Designing a nanobody against a DUF960 family protein

A tryptophan lies among the strands of a DUF960 family protein from Enterococcus hirae, with hydrophobic side chains beside it and charged ones nearby. This surface is the target site, and the binder is a nanobody that meets it with its three CDR loops and part of its framework.

Target sequence: MYLISKQIKTKLSMELIDTLWQFYQEGYPDCKEKDAYQLFMIQRSNIIMWQEVSESKKIVRCDSMTENDMEVWIIFDDKNYTMMFPENY

Starting nanobody: QVQLVESGGGLVQPGGSLRLSCVASGFEISSSIMNWFRQAPGKEREFVAGVIGSDGYTYYADSVKGRFTVSRDDAKNTVYLQMNSLKPEDTGVYYCKRVAPSKGGILWGQGTQVTVSS

Computed backbone of the complex, before any changes:
Amino acid sequence: MYLISKQIKTKLSMELIDTLWQFYQEGYPDCKEKDAYQLFMIQRSNIIMWQEVSESKKIVRCDSMTENDMEVWIIFDDKNYTMMFPENY
Amino acid sequence: QVQLVESGGGLVQPGGSLRLSCVASGFEISSSIMNWFRQAPGKEREFVAGVIGSDGYTYYADSVKGRFTVSRDDAKNTVYLQMNSLKPEDTGVYYCKRVAPSKGGILWGQGTQVTVSS
């Protein structure tokens, strides 16, 4: 099941949320493995996506429409994929 | 035991420079995301700059691009933040943060005060 924390719903637009799910589904161009923890840094002009165990990153230039840089995680726990801020973890 | 210790903060005039250090113990910084955040009084902490992964990719908040440089010395297990052309709005407590949720989680340092004032 794909879940979104209340804080994510409050602070991010649905367009940005959909973009993060799209980047998550696409994965990494040079890696087929997808770790349980996917880490995003969302900046006004780009989004950096990274995973630490299979160590892969992608940087996508896009207008996120954000005023501040934000960390967002997508975490898989065998049942659910949950989008959240790190402080909600 | 894992630990981050920041140092190098102080009082500086506008246009001045400071170099912050973040010394890590108990893990290798090259295997993690290492970020700098800052917090001004009455505000939420905000991202400043970071370095990620074994290739040392760096990234910056727009407000500090061209003025601040993050670097990493793996032999000393230390992350640096070189801050040039400092402005009053750079005033705050600067924190070093490790982000490694699958390798021990989030770790914050204690912070070091930077004050930019005439």
């Amino acid at each position: 099941m794909y879940l979104i924390s209340k804080q994510i719903k409050t602070k991010l637009s649905m367009e940005l949320i959909d973009t993060l799910w799209q980047f998550y589904q696409e994965g990494y161009p040079d890696c087929k493995e997808k770790d349980a923890y996917q880490l995003f840094m969302i900046q006004r002009s780009n989004i950096i996506m990274w995973q630490e165990v299979s160590e892969s990153k992608k940087i996508v230039r896009c207008d996120s429409m954000t005023e501040n840089d934000m960390e967002v995680w997508i975490i898989f726990d065998d049942k659910n994929y949950t989008m959240m801020f790190p402080e909600n973890y | 035991q894992v630990q981050l210790v920041e140092s190098g903060g102080g009082l500086v005039q506008p246009g001045g420079s400071l170099r912050l250090s973040c010394v890590a113990s108990g893990f290798e910084i090259s295997s993690s995301i290492m970020n700098w955040f800052r917090q001004a009084p009455g505000k939420e902490r905000e991202f400043v700059a970071g370095v990620i992964g074994s290739d040392g990719y760096t990234y910056y908040a727009d407000s500090v691009k061209g003025r601040f440089t993050v670097s990493r010395d793996d032999a000393k297990n230390t992350v640096y933040l070189q801050m040039n052309s400092l402005k009053p709005e750079d005033t705050g407590v600067y924190y070093c943060k490790r982000v490694a949720p699958s390798k021990g989680g989030i770790l914050w340092g204690q912070g070091t005060q930077v004050t930019v004032s005439s």

Every structure and binding change here is computed rather than measured, reflecting how a structure prediction model rates each variant's interface. Residues are numbered sequentially along each chain, without an antibody numbering scheme. All edits are to the binder, and each design is compared with the parent sequence, the best one up to that point.

What does S31L/I33L do in CDR1?

Result: The pair is predicted to be neutral, and the parent sequence stays. Binder S31 only grazes target W50, and L31 finds no steady partner. At position 33, leucine keeps isoleucine's contact with target W50 but loses the one with L39, at no evident cost.

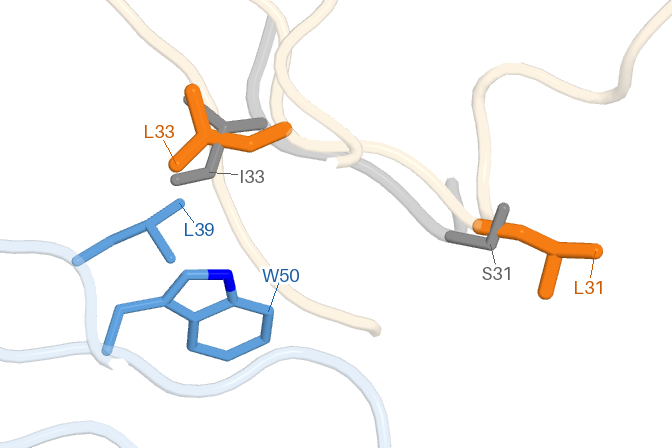
S31L/I33L near target L39 and W50, with old side chains in gray, new ones in orange and target residues in blue. Each close-up shows one of several predicted models, with close polar atoms joined by dashes; the description keeps to bonds found in a majority of the models.

How does K97A/S102I fare in CDR3?

Result: Predicted binding is far weaker. In the parent sequence, K97 forms a salt bridge with target E71, while S102 lies against target Y37 and hydrogen bonds to E52. Neither new side chain can make polar bonds, which may explain the drop. However, the design cannot be placed reliably on the target, and the two effects cannot be separated.

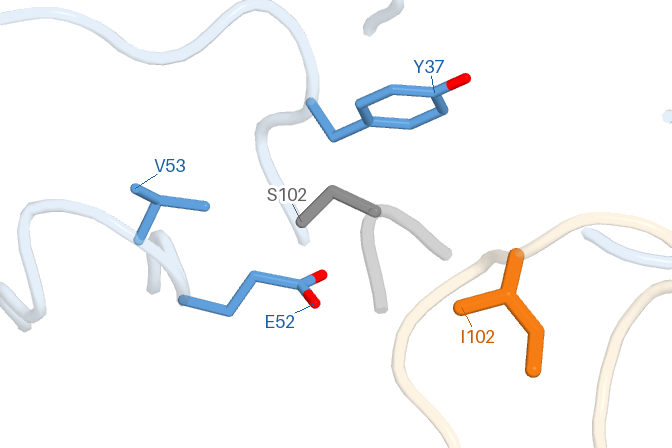
S102I overlaid on the parent pose, with target Y37, E52 and V53.

What follows from S31K/D55Y, spanning CDR1 and CDR2?

Result: This design ranks far worse. Its binding geometry is uncertain, so the old contacts are the only guide. Binder S31 scarcely reaches target W50, whereas D55 has a salt bridge with target K57 that tyrosine cannot reproduce.

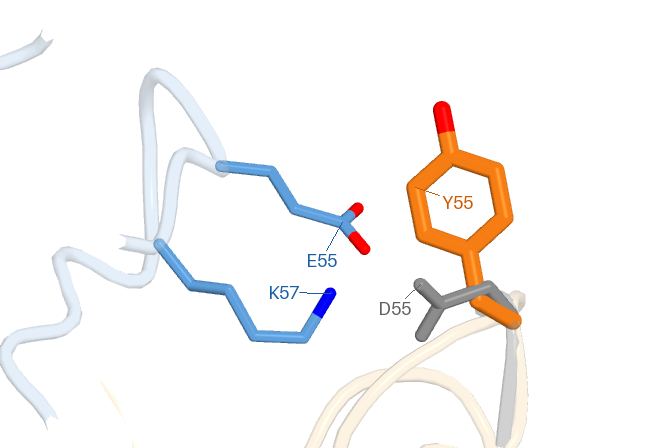
D55Y overlaid on the parent pose, beside target E55 and K57.

What about D55I alone?

Result: The edit is predicted to be strongly deleterious. Again no dependable complex emerges, but this time a single position is responsible. Isoleucine removes the negative charge facing target K57, suggesting that the salt bridge helps anchor CDR2. The same loss could account for the preceding design.

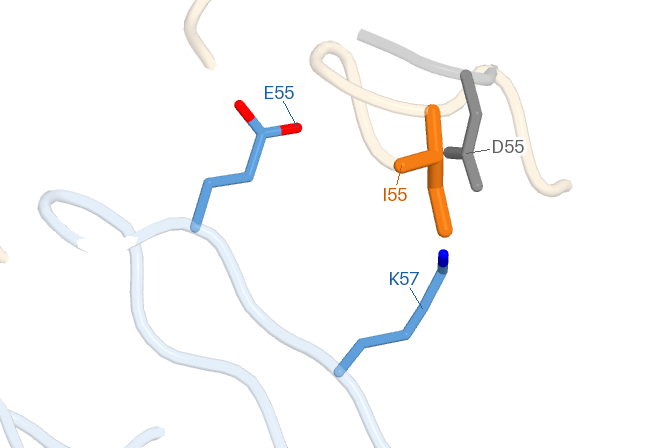
D55I superimposed on the parent pose, beside target E55 and K57.

How does CDR3 respond to P101I/S102R?

Result: The pair is expected to enhance affinity and becomes the parent sequence. I101 retains proline's packing against target Y37, L39 and W73, though not E52. R102 stays against target Y37 and E52, gives up serine's hydrogen bonds, and reaches V53 and a salt bridge with D35. Elsewhere, binder Y57 gains target I48, while binder N35 and F37 lose target E71 and binder F47 loses target M41. Either a backbone freed from proline or the longer reach at 102 could be responsible.

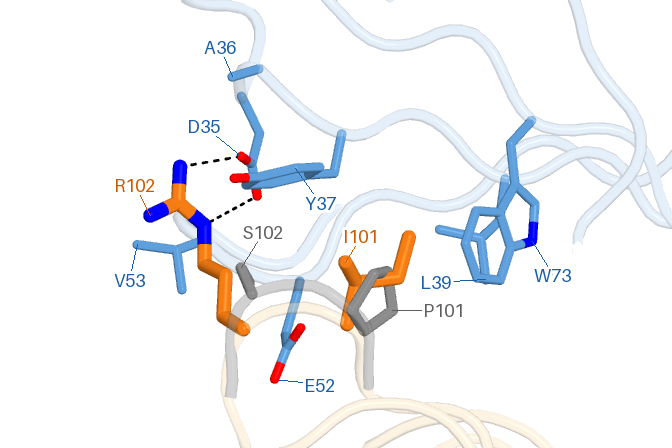
P101I/S102R among target D35, Y37, L39, E52, V53 and W73.

What happens with G53R/R102G, in CDR2 and CDR3?

Result: The combination is computed to be highly unfavorable. Glycine removes the side chain that meets target D35, Y37, E52 and V53. Arginine adds bulk where binder G53 sits just within reach of target W50 and E55. Lost packing and crowding are both plausible, but there is no trustworthy structure to decide between them.

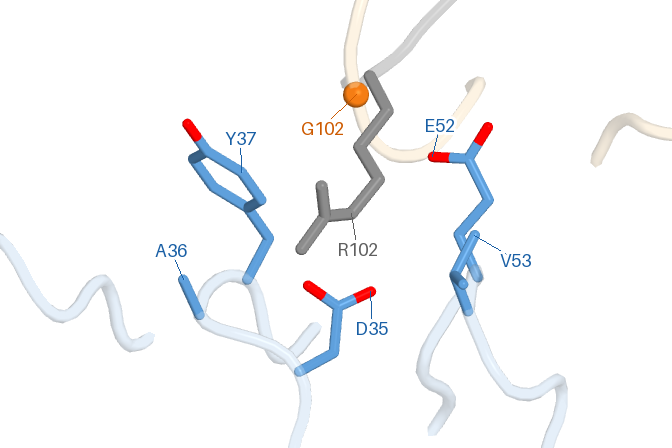
R102G laid onto the parent pose, with target D35, Y37, E52 and V53.

What does V99T do in CDR3?

Result: Predicted binding is about the same, so V99 stays. Valine rests against target L39. Threonine, similar in shape, keeps that contact, adds W73 and hydrogen bonds to E71. Binder I101 meanwhile loses target L39, which may offset the gains.

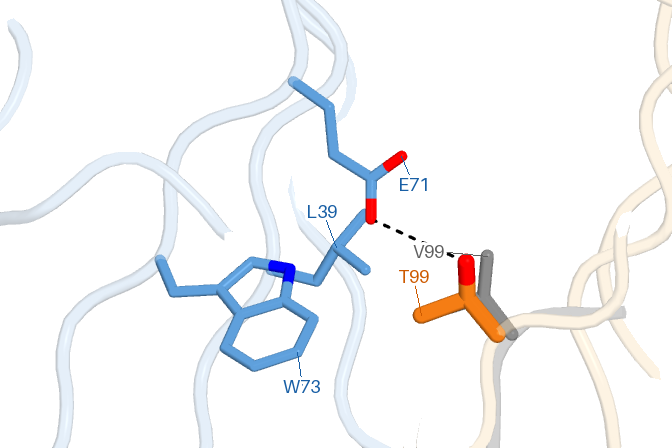
V99T with target L39, E71 and W73.

How does A100L/R102N fare in the same loop?

Result: It ranks worse. Leucine turns alanine's faint contact with target E52 into packing, setting a hydrophobic group against an acidic residue. N102 still meets target Y37, E52 and V53 and makes a backbone hydrogen bond to E52, but the D35 salt bridge is gone. Either edit could carry the cost.

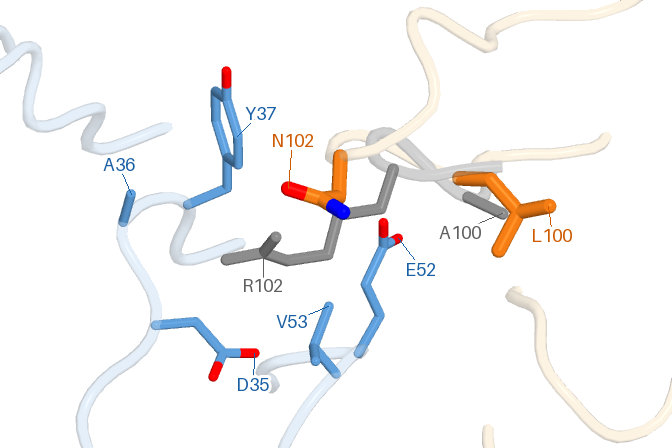
A100L/R102N beside target D35, Y37, E52 and V53.

What comes of K97R/V99R, also in CDR3?

Result: The pair is expected to reduce affinity. R97 preserves the salt bridge to target E71. R99 keeps valine's contact with target L39, forms its own bridge to E71 and extends to W73 and P86. These richer contacts do not explain the decline.

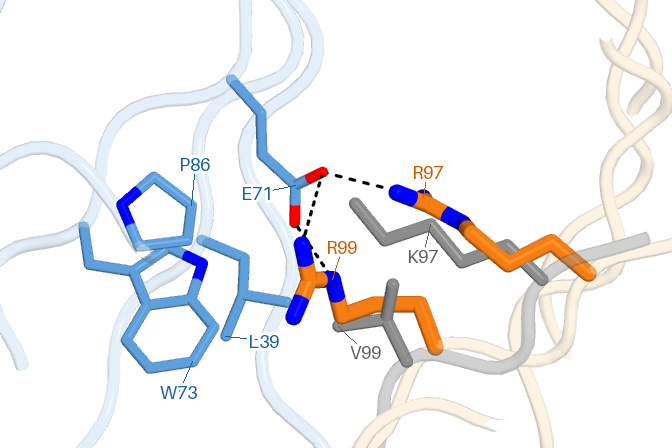
K97R/V99R with target L39, E71, W73 and P86.

What about I106V, toward the end of CDR3?

Result: The edit is predicted to be neutral and is not kept. Both side chains lie against target W73, so the extra carbon of isoleucine appears dispensable.

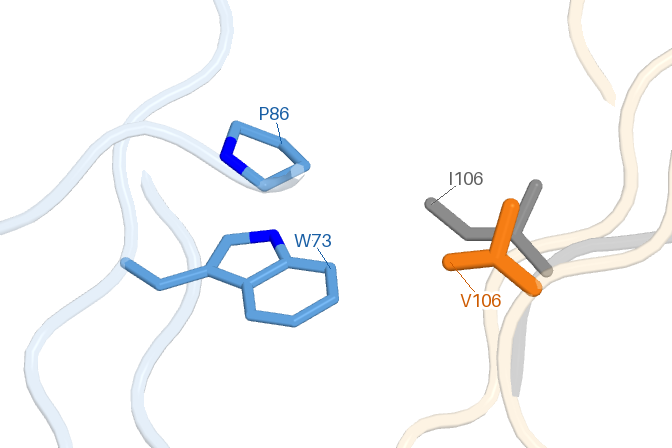
I106V next to target W73 and P86.

What does A100S do in the middle of CDR3?

Result: Predicted binding is stronger, and S100 joins the parent sequence. Where alanine only brushes target E52, serine hydrogen bonds to it, and binder I33 also picks up target M41. A hydroxyl probably suits this spot because it offers the carboxylate a donor with little added bulk.

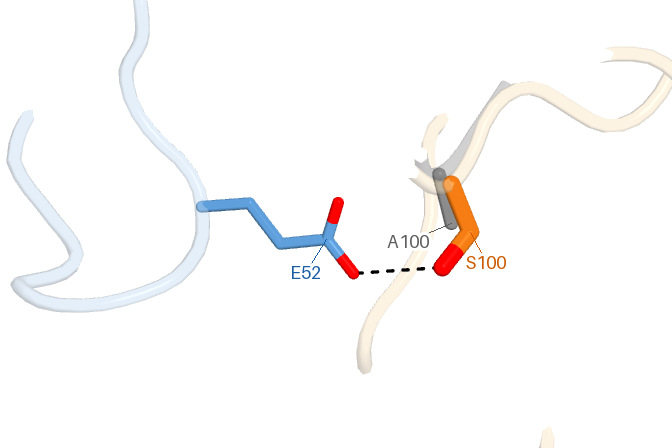
A100S beside target E52.

How does S31T fare in CDR1?

Result: It ranks about level with the parent sequence, which is retained. Serine and threonine alike make only glancing contact with target W50 and E52, consistent with a position at the rim of the interface.

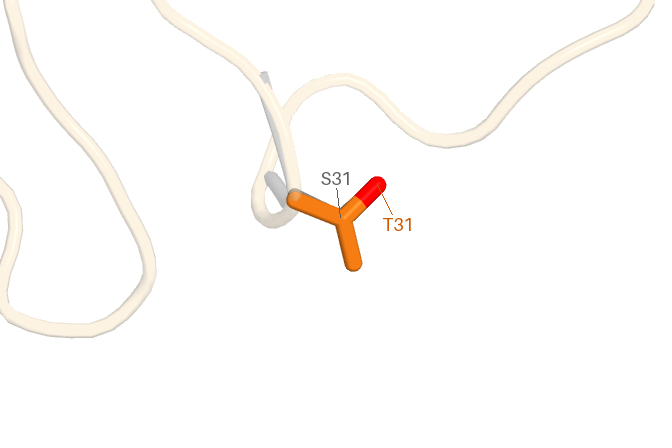
S31T, with no target residue near enough to be drawn.

What follows from Y57D/I101N, in CDR2 and CDR3?

Result: The pair is expected to reduce affinity greatly. Binder Y57 covers target I48, K57 and I59, whereas aspartate keeps only K57, now with a salt bridge. N101 remains against target Y37, L39 and W73 and hydrogen bonds to the Y37 backbone. However, the backbone bonds from binder 101 and 102 to target E52 disappear, and binder I106 leaves target W73. The new polar bonds seem a poor trade for hydrophobic packing, though neither edit is tested alone.

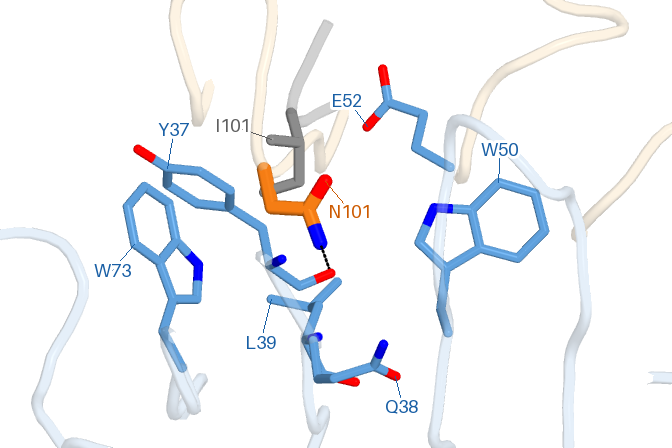
I101N near target Y37, L39, E52 and W73, with the old binder laid onto the new pose.

What happens with S31T/V99S, in CDR1 and CDR3?

Result: The combination is computed to be favorable, and both edits enter the parent sequence. T31 stays peripheral. V99, by now only loosely touching target L39, E71 and W73, gives way to a serine that hydrogen bonds to E71, and binder Y59 gains target Q43. Since S31T alone is neutral in the same parent, V99S is the likely source. Yet threonine at 99 makes this bond without benefit in an earlier parent, so serine's smaller size or its new neighbor S100 may also matter.

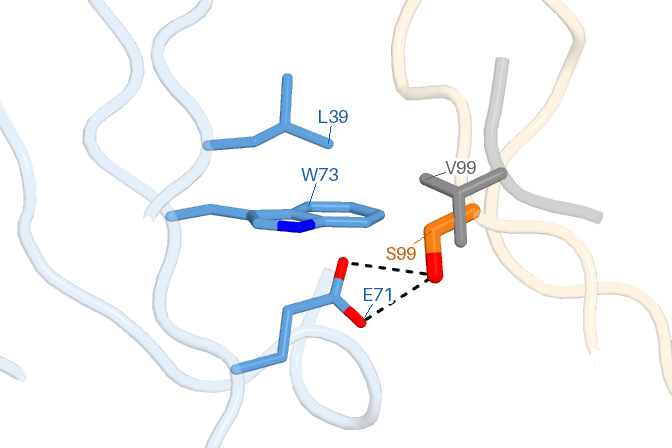
V99S with target L39, E71 and W73.

How does I33Y/S100E fare in those same loops?

Result: Predicted binding is much weaker. Tyrosine keeps the contacts of I33 with target L39 and M41 but exchanges W50 for E71. E100 replaces serine's hydrogen bond to target E52 with a nearby like charge, and binder I101 and R102 lose their backbone bonds to that glutamate. Repulsion is a reasonable explanation, although the bulkier residue at 33 may share the responsibility.

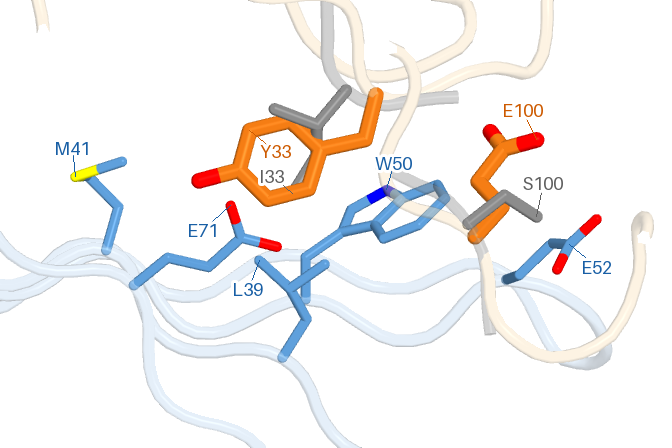
I33Y/S100E among target L39, M41, W50, E52 and E71.

What does R102Y do in CDR3?

Result: The edit is predicted to be neutral, so R102 remains. Tyrosine preserves the packing against target Y37, E52 and V53 and the backbone bond to E52. The salt bridge to target D35 is lost, as is the contact of binder Y59 with target Q43. That bridge therefore appears optional, at least when another large side chain fills the space.

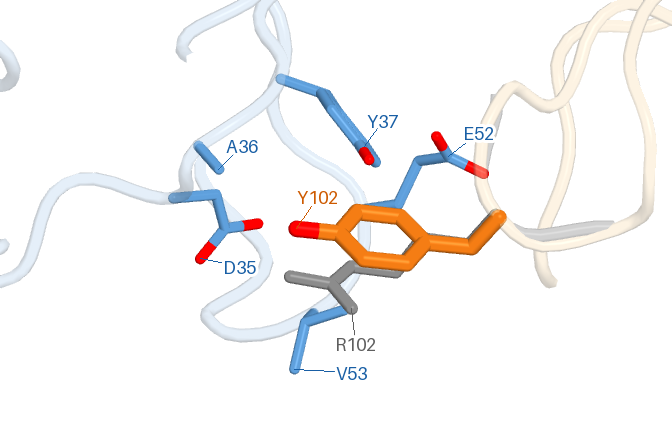
R102Y beside target D35, Y37, E52 and V53.

The best design overall carries S31T/V99S/A100S/P101I/S102R. It ranks far better than the starting nanobody, and its interface is predicted with confidence.

Final nanobody: QVQLVESGGGLVQPGGSLRLSCVASGFEISTSIMNWFRQAPGKEREFVAGVIGSDGYTYYADSVKGRFTVSRDDAKNTVYLQMNSLKPEDTGVYYCKRSSIRKGGILWGQGTQVTVSS

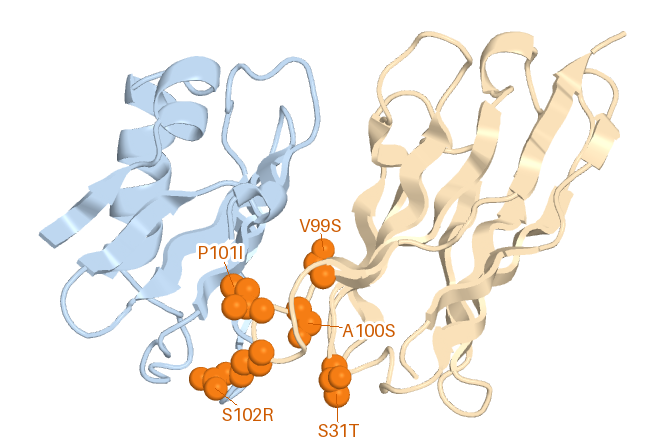
The whole final complex, with the target in pale blue, the binder in pale orange and side chains that differ from the start as orange spheres.

Against this target, the predictions favor a binder that matches the charged residues while covering the hydrophobic strands. That means an acid at binder 55 for target K57, a base at 97 for E71, and small hydroxyl side chains at 99 and 100 for E71 and E52. Isoleucine at 101 suits the patch around target Y37, L39 and W73. A large residue at 102, arginine or tyrosine, covers target Y37 and V53 while the loop backbone bonds to E52.

The modelled interface also rests on binder I33 and I52 against target W50, binder Y57 and Y59 around target I48, and hydrogen bonds from binder S54 and Y60 to target E55 and Q43. Binder positions 31 and 106 tolerate conservative edits. The clearest thing to avoid is losing the acid at 55. On the less certain evidence of paired edits, the predictions also disfavor removing the charge at 97, placing an acid or leucine at 100, putting small polar residues at 57 and 101, trimming 102 to glycine, and adding much bulk at 33, 53 or 99.